Editing an antibody Fv against the FeoC like transcriptional regulator

The target is the FeoC like transcriptional regulator from Pseudomonadota: MILSRLSDTLRQQRRASLDDLATALQAAPEALEAMLATLERKGRVRRLPAGSSCGKSCCACDPKRLQIYEWIEPSGSIS

The starting antibody Fv, with its heavy chain (HC) and light chain (LC) each numbered sequentially: VH: QVQLQQSGPELVKPGASVKISCKASGYTFTSHDMSWVKQRPGEGPEWIGRINLRYDEISSTGKFKDKATLTADKSSNTAYIHLSSLTSEDSAVYFCARSEVFVGLDYWGQGTTLTVSS VL: DIQMTQSPASLSASVGEAVTITCRLSENVLDFLAWYQQKQGKSPQLLVYRASSLAEGVPSRFSGSGSGTQFSLKINSLQPEDFGTYYCQHFIIYPFTFGGGTKLEIK

Folding the sequences together gives this model.
Amino acid sequence: MILSRLSDTLRQQRRASLDDLATALQAAPEALEAMLATLERKGRVRRLPAGSSCGKSCCACDPKRLQIYEWIEPSGSIS
Amino acid sequence: QVQLQQSGPELVKPGASVKISCKASGYTFTSHDMSWVKQRPGEGPEWIGRINLRYDEISSTGKFKDKATLTADKSSNTAYIHLSSLTSEDSAVYFCARSEVFVGLDYWGQGTTLTVSS
Amino acid sequence: DIQMTQSPASLSASVGEAVTITCRLSENVLDFLAWYQQKQGKSPQLLVYRASSLAEGVPSRFSGSGSGTQFSLKINSLQPEDFGTYYCQHFIIYPFTFGGGTKLEIK
Repeated sequence: MILSRLSDTLRQQRRASLDDLATALQAAPEALEAMLATLERKGRVRRLPAGSSCGKSCCACDPKRLQIYEWIEPSGSIS
Repeated sequence: QVQLQQSGPELVKPGASVKISCKASGYTFTSHDMSWVKQRPGEGPEWIGRINLRYDEISSTGKFKDKATLTADKSSNTAYIHLSSLTSEDSAVYFCARSEVFVGLDYWGQGTTLTVSS
Repeated sequence: DIQMTQSPASLSASVGEAVTITCRLSENVLDFLAWYQQKQGKSPQLLVYRASSLAEGVPSRFSGSGSGTQFSLKINSLQPEDFGTYYCQHFIIYPFTFGGGTKLEIK
């Protein structure tokens, strides 16, 4: 299931850019953005503020692909 | 008017290679991806892959990874598919199609018939 | 790969009737599903994108619905030009697979 794979990947990595997630999951970035919006509404991920360095050689990449998402652990868990 | 004009039909022998072209007009070439689709007679379409023309990223998996190579020449607004080590299983119509994930394959070329015959 | 099952595989109907074609998928694709019409000897043409949005120039007798793993294409008041083969396609993970098709014939 792609949605559970996205969740597991973020849980393991704690933080990832949209571009990193698209590569890891072999998924269209636009589709992942829609899924991340769903997880954000459910309180499972959050977007991190702008100011992350460009981890790729292309700093002219689409800003949405550089957006960092962070996993939010369920209530009662420590990560 | 968006148009995708493909190169003409190909008749080739097994083991050969072929390069099919798709010339785009009527839009900014790098604003969309270009996808390639195979369709054998009497069968449904089969997605081969896409090339992101802005960043030159290729997304092609499964059985086409070693069969097909997707390229583009941005100066001529032309996308290409190179098919190698041809067999009779490669005989089909090959389509290029402009693609965008939120829209799908919104404009298609006329198709290029490839016949691989001994 | 996401498996896509269209039903029915073929369908006969009369002009003026309403028909419904379904597409079932092995995984949730949200609304990232498109429908195409292909007439014999021609390229496919986009009818519906994002499950329910009509492509430019497509008559309002066409409508798409569904989300997740089950989608439908409905044609109200069937016209002679609507006969052909219909395909669904998803756009979530590679490869972007197509359904097996539904052939719509005149009765």

Every structure and change in binding described here is predicted by computer, and none is measured.

What happens if HC Val101, in CDR-H3, is changed to Pro? The valine rests against the target's Ala28 and helical Glu30. This edit is expected to enhance affinity. Proline keeps the contact with Glu30 and gives up Ala28, so added contact is not the explanation; its ring may instead hold the loop in a useful shape. The variant becomes the template, the best design so far, on which further edits are made.

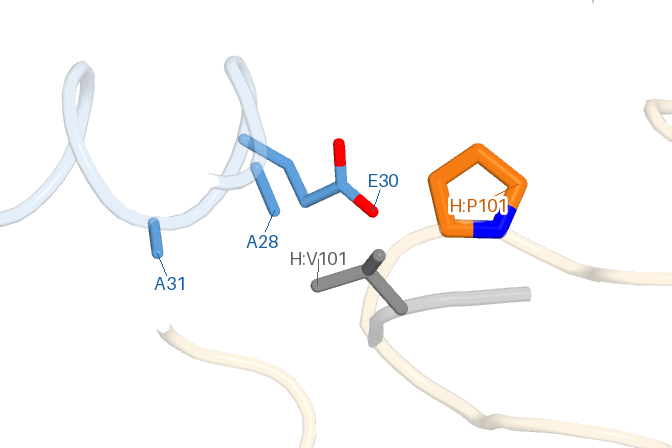
HC Val101 to Pro beside the target's Ala28, Glu30 and Ala31, with the old side chain gray, the new one orange and target residues blue. These views use one predicted model apiece and draw its polar contacts as dashes; the text goes by what most predictions agree on, which may be fewer bonds.

What about HC Ser99 to Tyr, in the same loop? The serine has no lasting contact with the target. Predicted affinity is enhanced, and this variant becomes the template. Tyrosine lies against the target's Glu30 and hydrogen-bonds to it, probably because it spans a gap that serine cannot. The gain comes even though HC Tyr55 loses a hydrogen bond to the backbone of the target's Asp62.

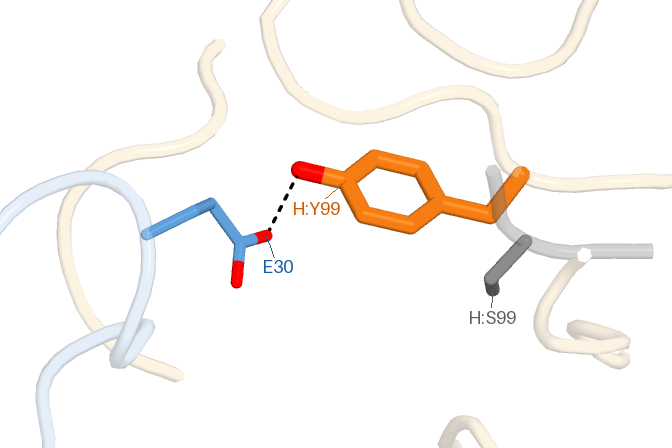
HC Ser99 to Tyr, with the target's Glu30.

Does the neighboring charge matter? HC Glu100 to Gln neutralizes a residue that makes no steady contact with the target. Affinity is expected to stay about the same. Glutamine makes no steady contact either, suggesting that this side chain lies outside the binding surface. The template keeps its glutamate.

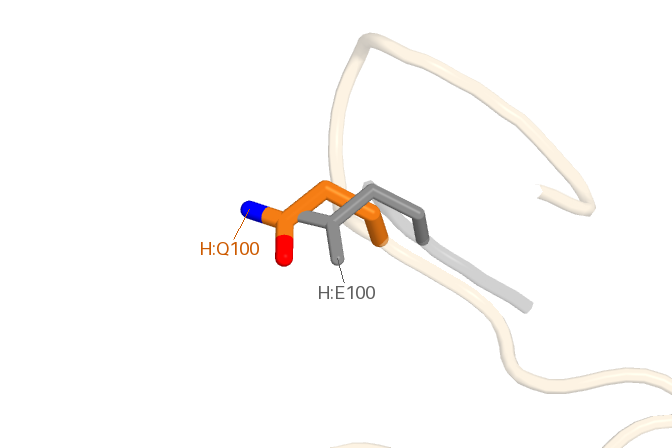
HC Glu100 to Gln, with no target residue near enough to draw.

How does HC Tyr99 to Asn fare? It puts a smaller polar group in place of the ring that touches and hydrogen-bonds to the target's Glu30. The edit is expected to reduce affinity, so tyrosine stays. Asparagine can form hydrogen bonds, but like the original serine it finds no lasting partner on the target. Reach appears to matter here.

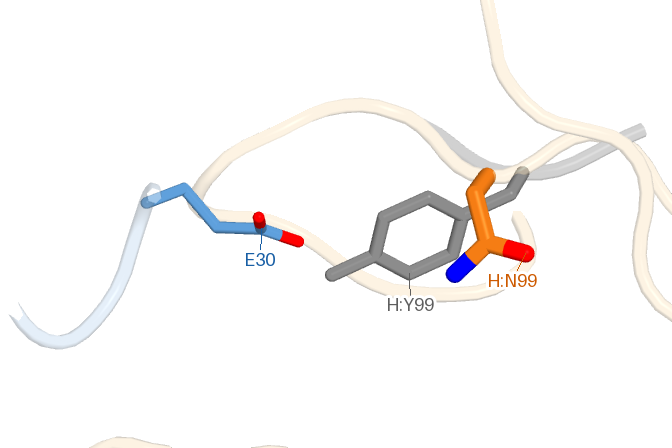
HC Tyr99 to Asn, with the target's Glu30.

What if HC Pro101 to Leu, HC Phe102 to His and LC Phe96 to Arg are combined? The two CDR-H3 residues lie against the target's Glu30, and LC Phe96, in CDR-L3, against its Ala28. A large reduction in affinity is expected, and the variant is dropped. Leucine and histidine still meet Glu30, but arginine only grazes Ala28 and Glu30. HC Arg50 loses the salt bridge it makes to Glu30 in the template, while HC Tyr55 regains its bond to the Asp62 backbone and touches the target's Arg65. A looser loop or a charge in a nonpolar spot could be responsible, but the edits cannot be separated.

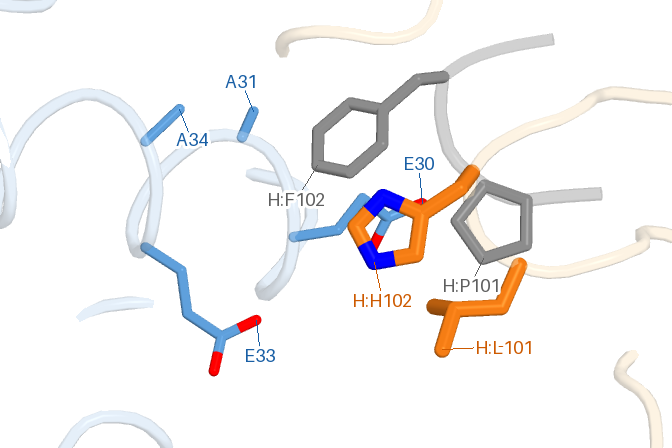
HC Phe102 to His and HC Pro101 to Leu, with the target's Glu30, Ala31, Glu33 and Ala34.

Can the target's Glu30 be held another way? Consider HC Arg50 to Thr, HC Tyr99 to Lys and LC Tyr94 to Leu. HC Arg50, in CDR-H2, and HC Tyr99 both bond to Glu30. LC Tyr94, in CDR-L3, covers the target's loop at Gln26, Ala27 and Ala28, with a backbone-to-backbone hydrogen bond to Gln26. Little change in affinity is expected, and the template stands. Threonine loses the salt bridge, but lysine forms its own to Glu30 and may compensate. Leucine loses the alanines yet keeps the Gln26 contact and the backbone bond, which needs no aromatic ring.

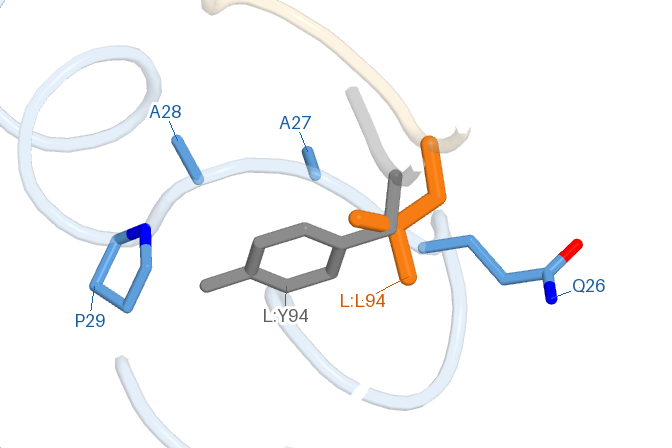
LC Tyr94 to Leu, with the target's Gln26, Ala27, Ala28 and Pro29.

What does an added hydroxyl do in LC Phe32 to Tyr? This CDR-L1 ring sits against Ala31 on the target's helix. Predicted affinity is essentially unchanged. Tyrosine makes the same contact and its hydroxyl finds no target partner, so phenylalanine remains.

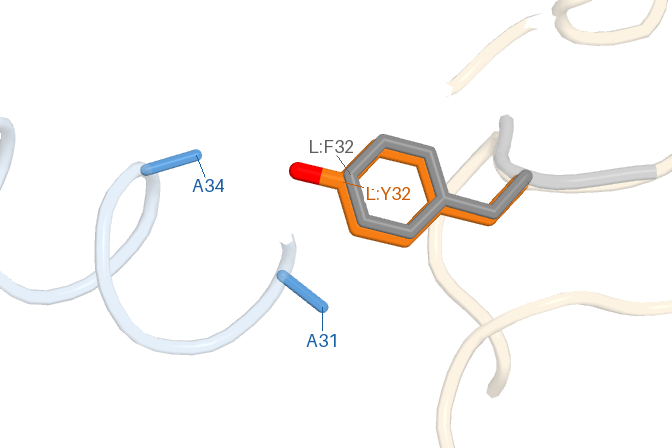
LC Phe32 to Tyr, with the target's Ala31 and Ala34.

How much rests on CDR-H2? HC Arg50 to Leu, HC Tyr55 to Val and HC Glu57 to Pro come together here. The arginine pairs with the target's Glu30, and the tyrosine lies along its Ala60, Cys61 and Asp62. The glutamate forms a salt bridge with the target's Arg65 and a hydrogen bond to the Asp62 backbone, though it also sits near the negative charge of Asp62. The variant is expected to bind about as well as the template, which is kept. None of the new residues holds a target contact. LC Phe32 now meets Glu30 and LC Ile92 meets Ala31, while LC Tyr94 leaves Ala28. These shifts may offset the losses, or the old contacts may be worth little overall.

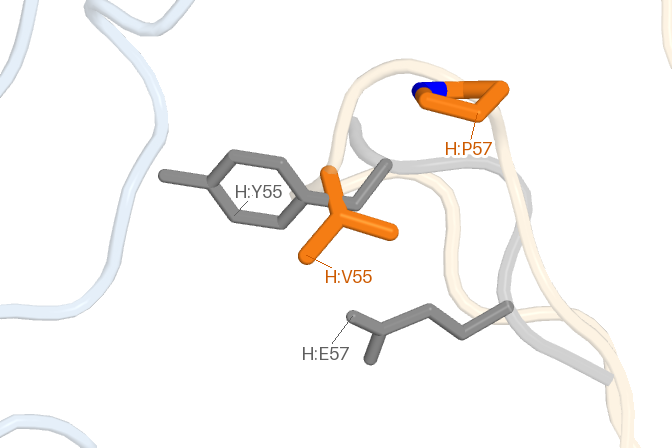
HC Tyr55 to Val and HC Glu57 to Pro, with the old binder laid onto the new pose and no target residue close enough to draw.

And HC Tyr55 to Phe alone? This removes the hydroxyl from the ring lying along the target's Ala60, Cys61 and Asp62. No appreciable change in affinity is expected. Phenylalanine keeps those contacts and adds the target's Pro63, so the hydroxyl seems dispensable. The template is unchanged.

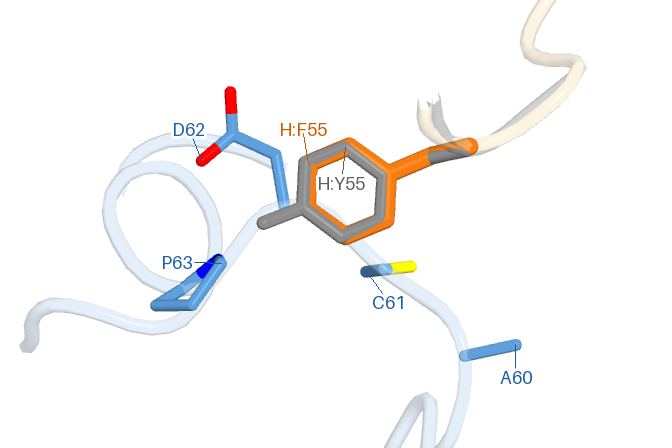
HC Tyr55 to Phe, with the target's Ala60, Cys61, Asp62 and Pro63.

What comes of rearranging charges, with HC Asn52 to Asp and HC Glu57 to Arg in CDR-H2, plus LC Ile93 to Ser in CDR-L3? The asparagine has no steady contact, the glutamate bonds to the target's Arg65 and Asp62 backbone, and the isoleucine touches its Ile2 and Ala27. Affinity is expected to hold level, and the edits are not kept. Arginine gains a salt bridge to the target's Asp19 but lies against the like-charged Arg65, while the new aspartate sits near Asp62. Serine retains only Ala27. On a patch of mixed charge, attraction and repulsion may roughly cancel.

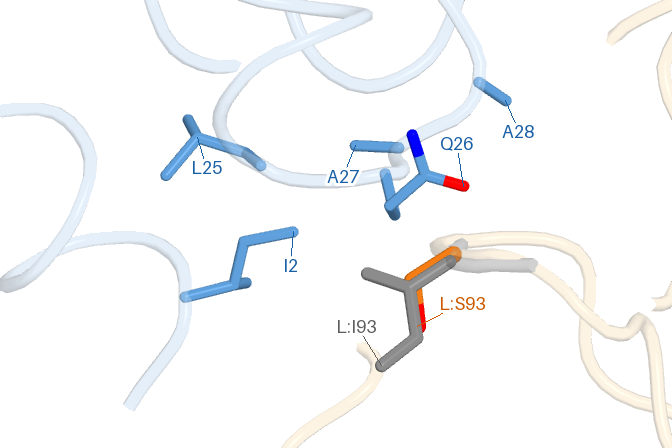
LC Ile93 to Ser, with the target's Ile2, Leu25, Gln26, Ala27 and Ala28.

What about LC Phe32 to Trp, LC Phe91 to Pro and LC Tyr94 to Glu together? LC Phe32 meets the target's Ala31, LC Phe91 in CDR-L3 brushes Ala28 and Ala31, and LC Tyr94 covers Gln26 to Ala28. These edits are expected to reduce affinity greatly and are discarded. The complex cannot be placed reliably, so the new contacts are unknown. Proline might distort CDR-L3, glutamate might suit the alanines poorly, or tryptophan might crowd the helix; no single edit can be blamed.

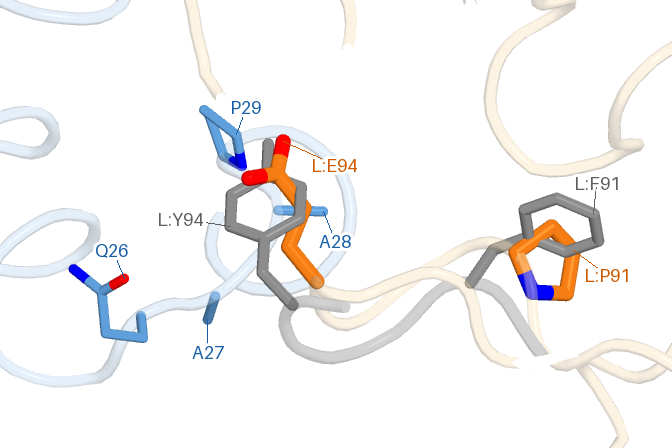
LC Tyr94 to Glu and LC Phe91 to Pro, with the variant laid onto the earlier design's pose beside the target's Gln26, Ala27, Ala28 and Pro29.

Does LC position 32 need a ring? LC Phe32 to Ser removes the one touching the target's Ala31. The prediction is for about the same affinity, leaving the template as it is. Serine makes no steady contact, while HC Phe102 gains one with the target's Ala34. Either that makes up the difference or the ring contributes little.

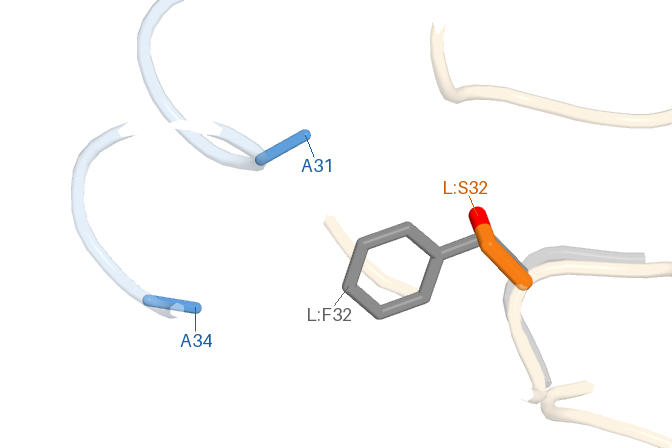
LC Phe32 to Ser, with the target's Ala31 and Ala34.

What does LC Ile92 to Gln do? This CDR-L3 isoleucine lies against the target's helical Met35, and its backbone hydrogen-bonds to that of Ala28. Reduced affinity is expected, so isoleucine stays. Glutamine keeps both interactions and also reaches the target's Ile2 and Ala31. Its neighbors there are nonpolar, however, and burying an amide among them probably costs more than the added contact repays.

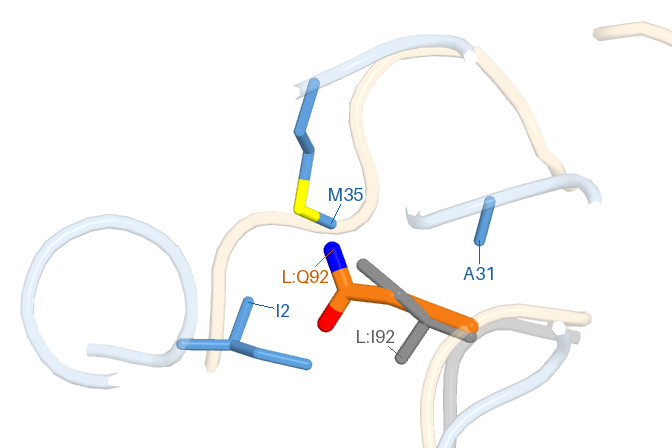
LC Ile92 to Gln, with the target's Ile2, Ala31 and Met35.

How is a positive charge received in HC Tyr55 to Lys? The tyrosine lies along the target's Ala60, Cys61 and Asp62. Expected affinity hardly moves, and the template is retained. Lysine leaves that loop and, like HC Arg54, ends up near the target's positive Arg65. The salt bridges from HC Arg50 and HC Glu57 disappear, while LC Phe32 gains Glu30 and LC Ile92 gains Ala31. The contacts do not readily explain why so much rearrangement costs so little.

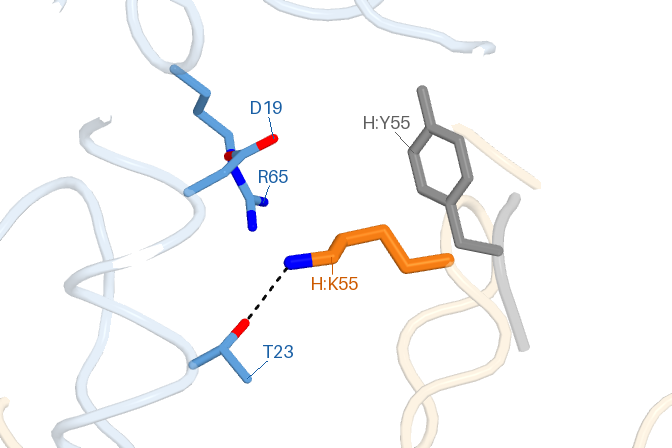
HC Tyr55 to Lys, with the old binder laid onto the new pose beside the target's Asp19, Thr23 and Arg65.

What follows from HC Leu53 to Pro, HC Glu57 to Tyr and HC Glu100 to Gln? Of the old residues, only HC Glu57 steadily engages the target, pairing with Arg65 and bonding to the backbone of the like-charged Asp62. This combination is expected to enhance affinity, and all three edits enter the template. Tyrosine keeps the backbone bond and lies against Asp62 and Arg65, trading the salt bridge for surface contact free of repulsion. Proline and glutamine make no steady contact. The glutamine edit alone made little difference earlier, which points toward the tyrosine, a stiffening of CDR-H2 by proline, or both.

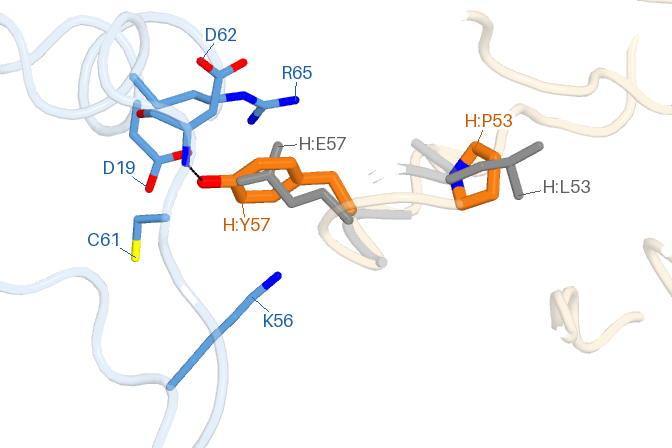
HC Glu57 to Tyr and HC Leu53 to Pro, with the target's Asp19, Lys56, Cys61, Asp62 and Arg65.

How does this template respond to HC Tyr55 to Ser, LC Phe32 to Leu and LC Ile92 to Leu? HC Tyr55 covers the target's Ala60 to Asp62, and LC Phe32 meets Ala31. LC Ile92 now touches both Ile2 and Met35, besides bonding to the Ala28 backbone. Affinity is expected to fall, and the variant is set aside. Serine keeps only Cys61, LC Leu32 scarcely reaches Ala31, and LC Leu92 loses Met35 while keeping its other interactions. HC Tyr57 also lets go of Asp62, and LC Asn28 of the target's Met1. Since the first two positions tolerated single edits before, isoleucine's shape may matter, though the losses could simply add up.

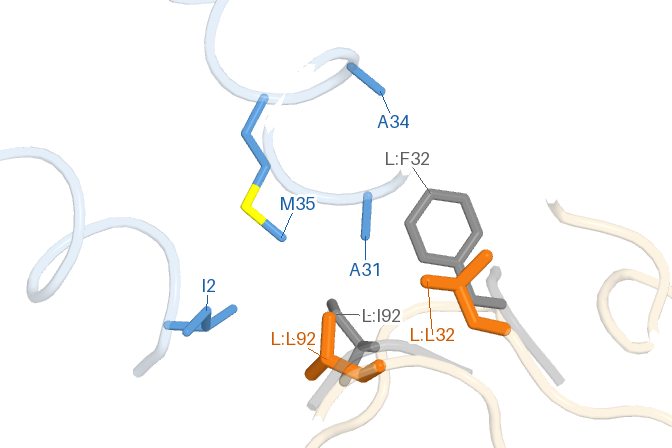
LC Ile92 to Leu and LC Phe32 to Leu, with the target's Ile2, Ala31, Ala34 and Met35.

What about a positive charge near the target's Glu30, through HC Phe102 to Arg? The phenylalanine rests against Glu30 and Ala34. This is expected to leave affinity much as it is, and phenylalanine stays. Arginine touches Glu30 without forming a salt bridge and loses Ala34. An opposite charge nearby does not ensure a pairing, perhaps because HC Arg50 and HC Tyr99 already serve that carboxylate.

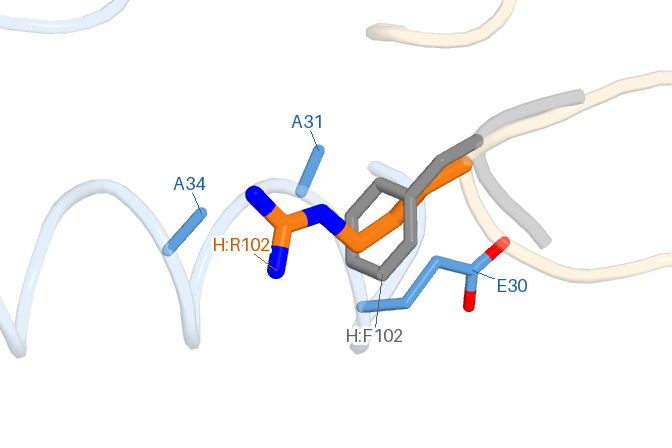
HC Phe102 to Arg, with the target's Glu30, Ala31 and Ala34.

How does LC Ile93 to Thr compare? The isoleucine touches the target's Ile2 and Ala27. Similar affinity is expected, so the template stands. Threonine, smaller but likewise branched, keeps both contacts, which suggests that this position does not need a large hydrophobic group.

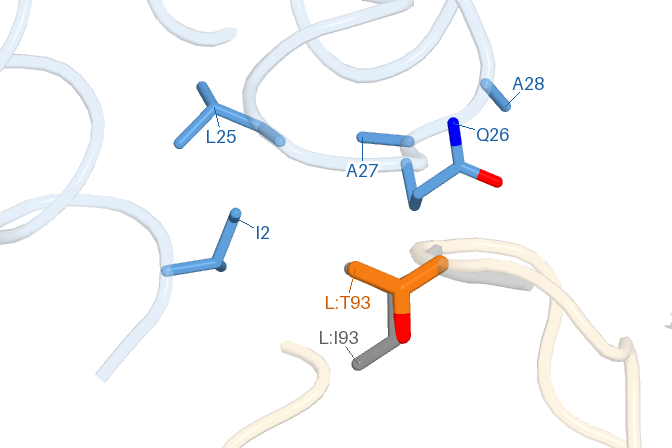
LC Ile93 to Thr, with the target's Ile2, Leu25, Gln26, Ala27 and Ala28.

The best design overall carries five edits, all in the HC: Leu53 to Pro, Glu57 to Tyr, Ser99 to Tyr, Glu100 to Gln and Val101 to Pro. Its interface is confidently modelled, and its affinity is expected to be greatly enhanced over the start.

Its sequence is: VH: QVQLQQSGPELVKPGASVKISCKASGYTFTSHDMSWVKQRPGEGPEWIGRINPRYDYISSTGKFKDKATLTADKSSNTAYIHLSSLTSEDSAVYFCARYQPFVGLDYWGQGTTLTVSS VL: DIQMTQSPASLSASVGEAVTITCRLSENVLDFLAWYQQKQGKSPQLLVYRASSLAEGVPSRFSGSGSGTQFSLKINSLQPEDFGTYYCQHFIIYPFTFGGGTKLEIK

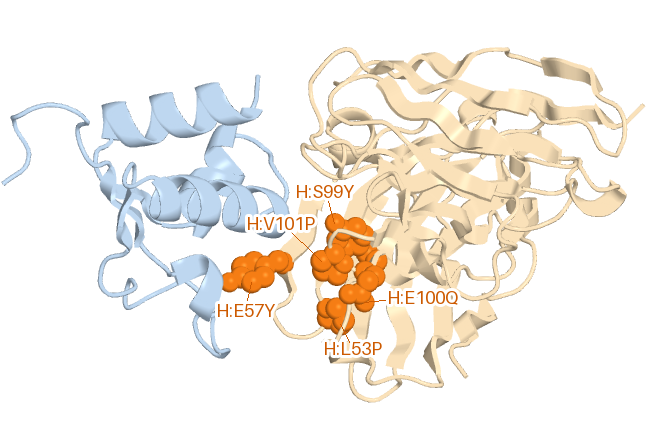
The whole final complex, with the target pale blue, the binder pale orange and the side chains that differ from the start as orange spheres.

So what does this target want from a binder? At its Glu30, the predictions favor a side chain at HC 99 long enough to reach and bond, with proline beside it at HC 101. Tyrosine does better at HC 99 than serine or asparagine, and lysine is tolerated in one combination. HC Arg50 and HC Phe102 complete this cluster, though each can be replaced.

Along the target's Gln26 to Ala28 and its nonpolar Ile2 and Met35, the predictions favor isoleucine at LC 92 and a CDR-L3 that keeps its backbone hydrogen bonds from LC 92 and LC 94. LC Leu30 also touches Met35 but is untested. Near the target's Asp62 and Arg65, they favor a neutral tyrosine at HC 57, seen only together with HC Pro53 and HC Gln100. HC 55, LC 32 and LC 93 are more forgiving.

The predictions argue against short side chains at HC 99, a polar amide at LC 92, and trimming several contacts at once. They also counsel caution with proline at LC 91 and charges at LC 94 or LC 96, since each appears, among other edits, in a variant with a large expected loss of affinity.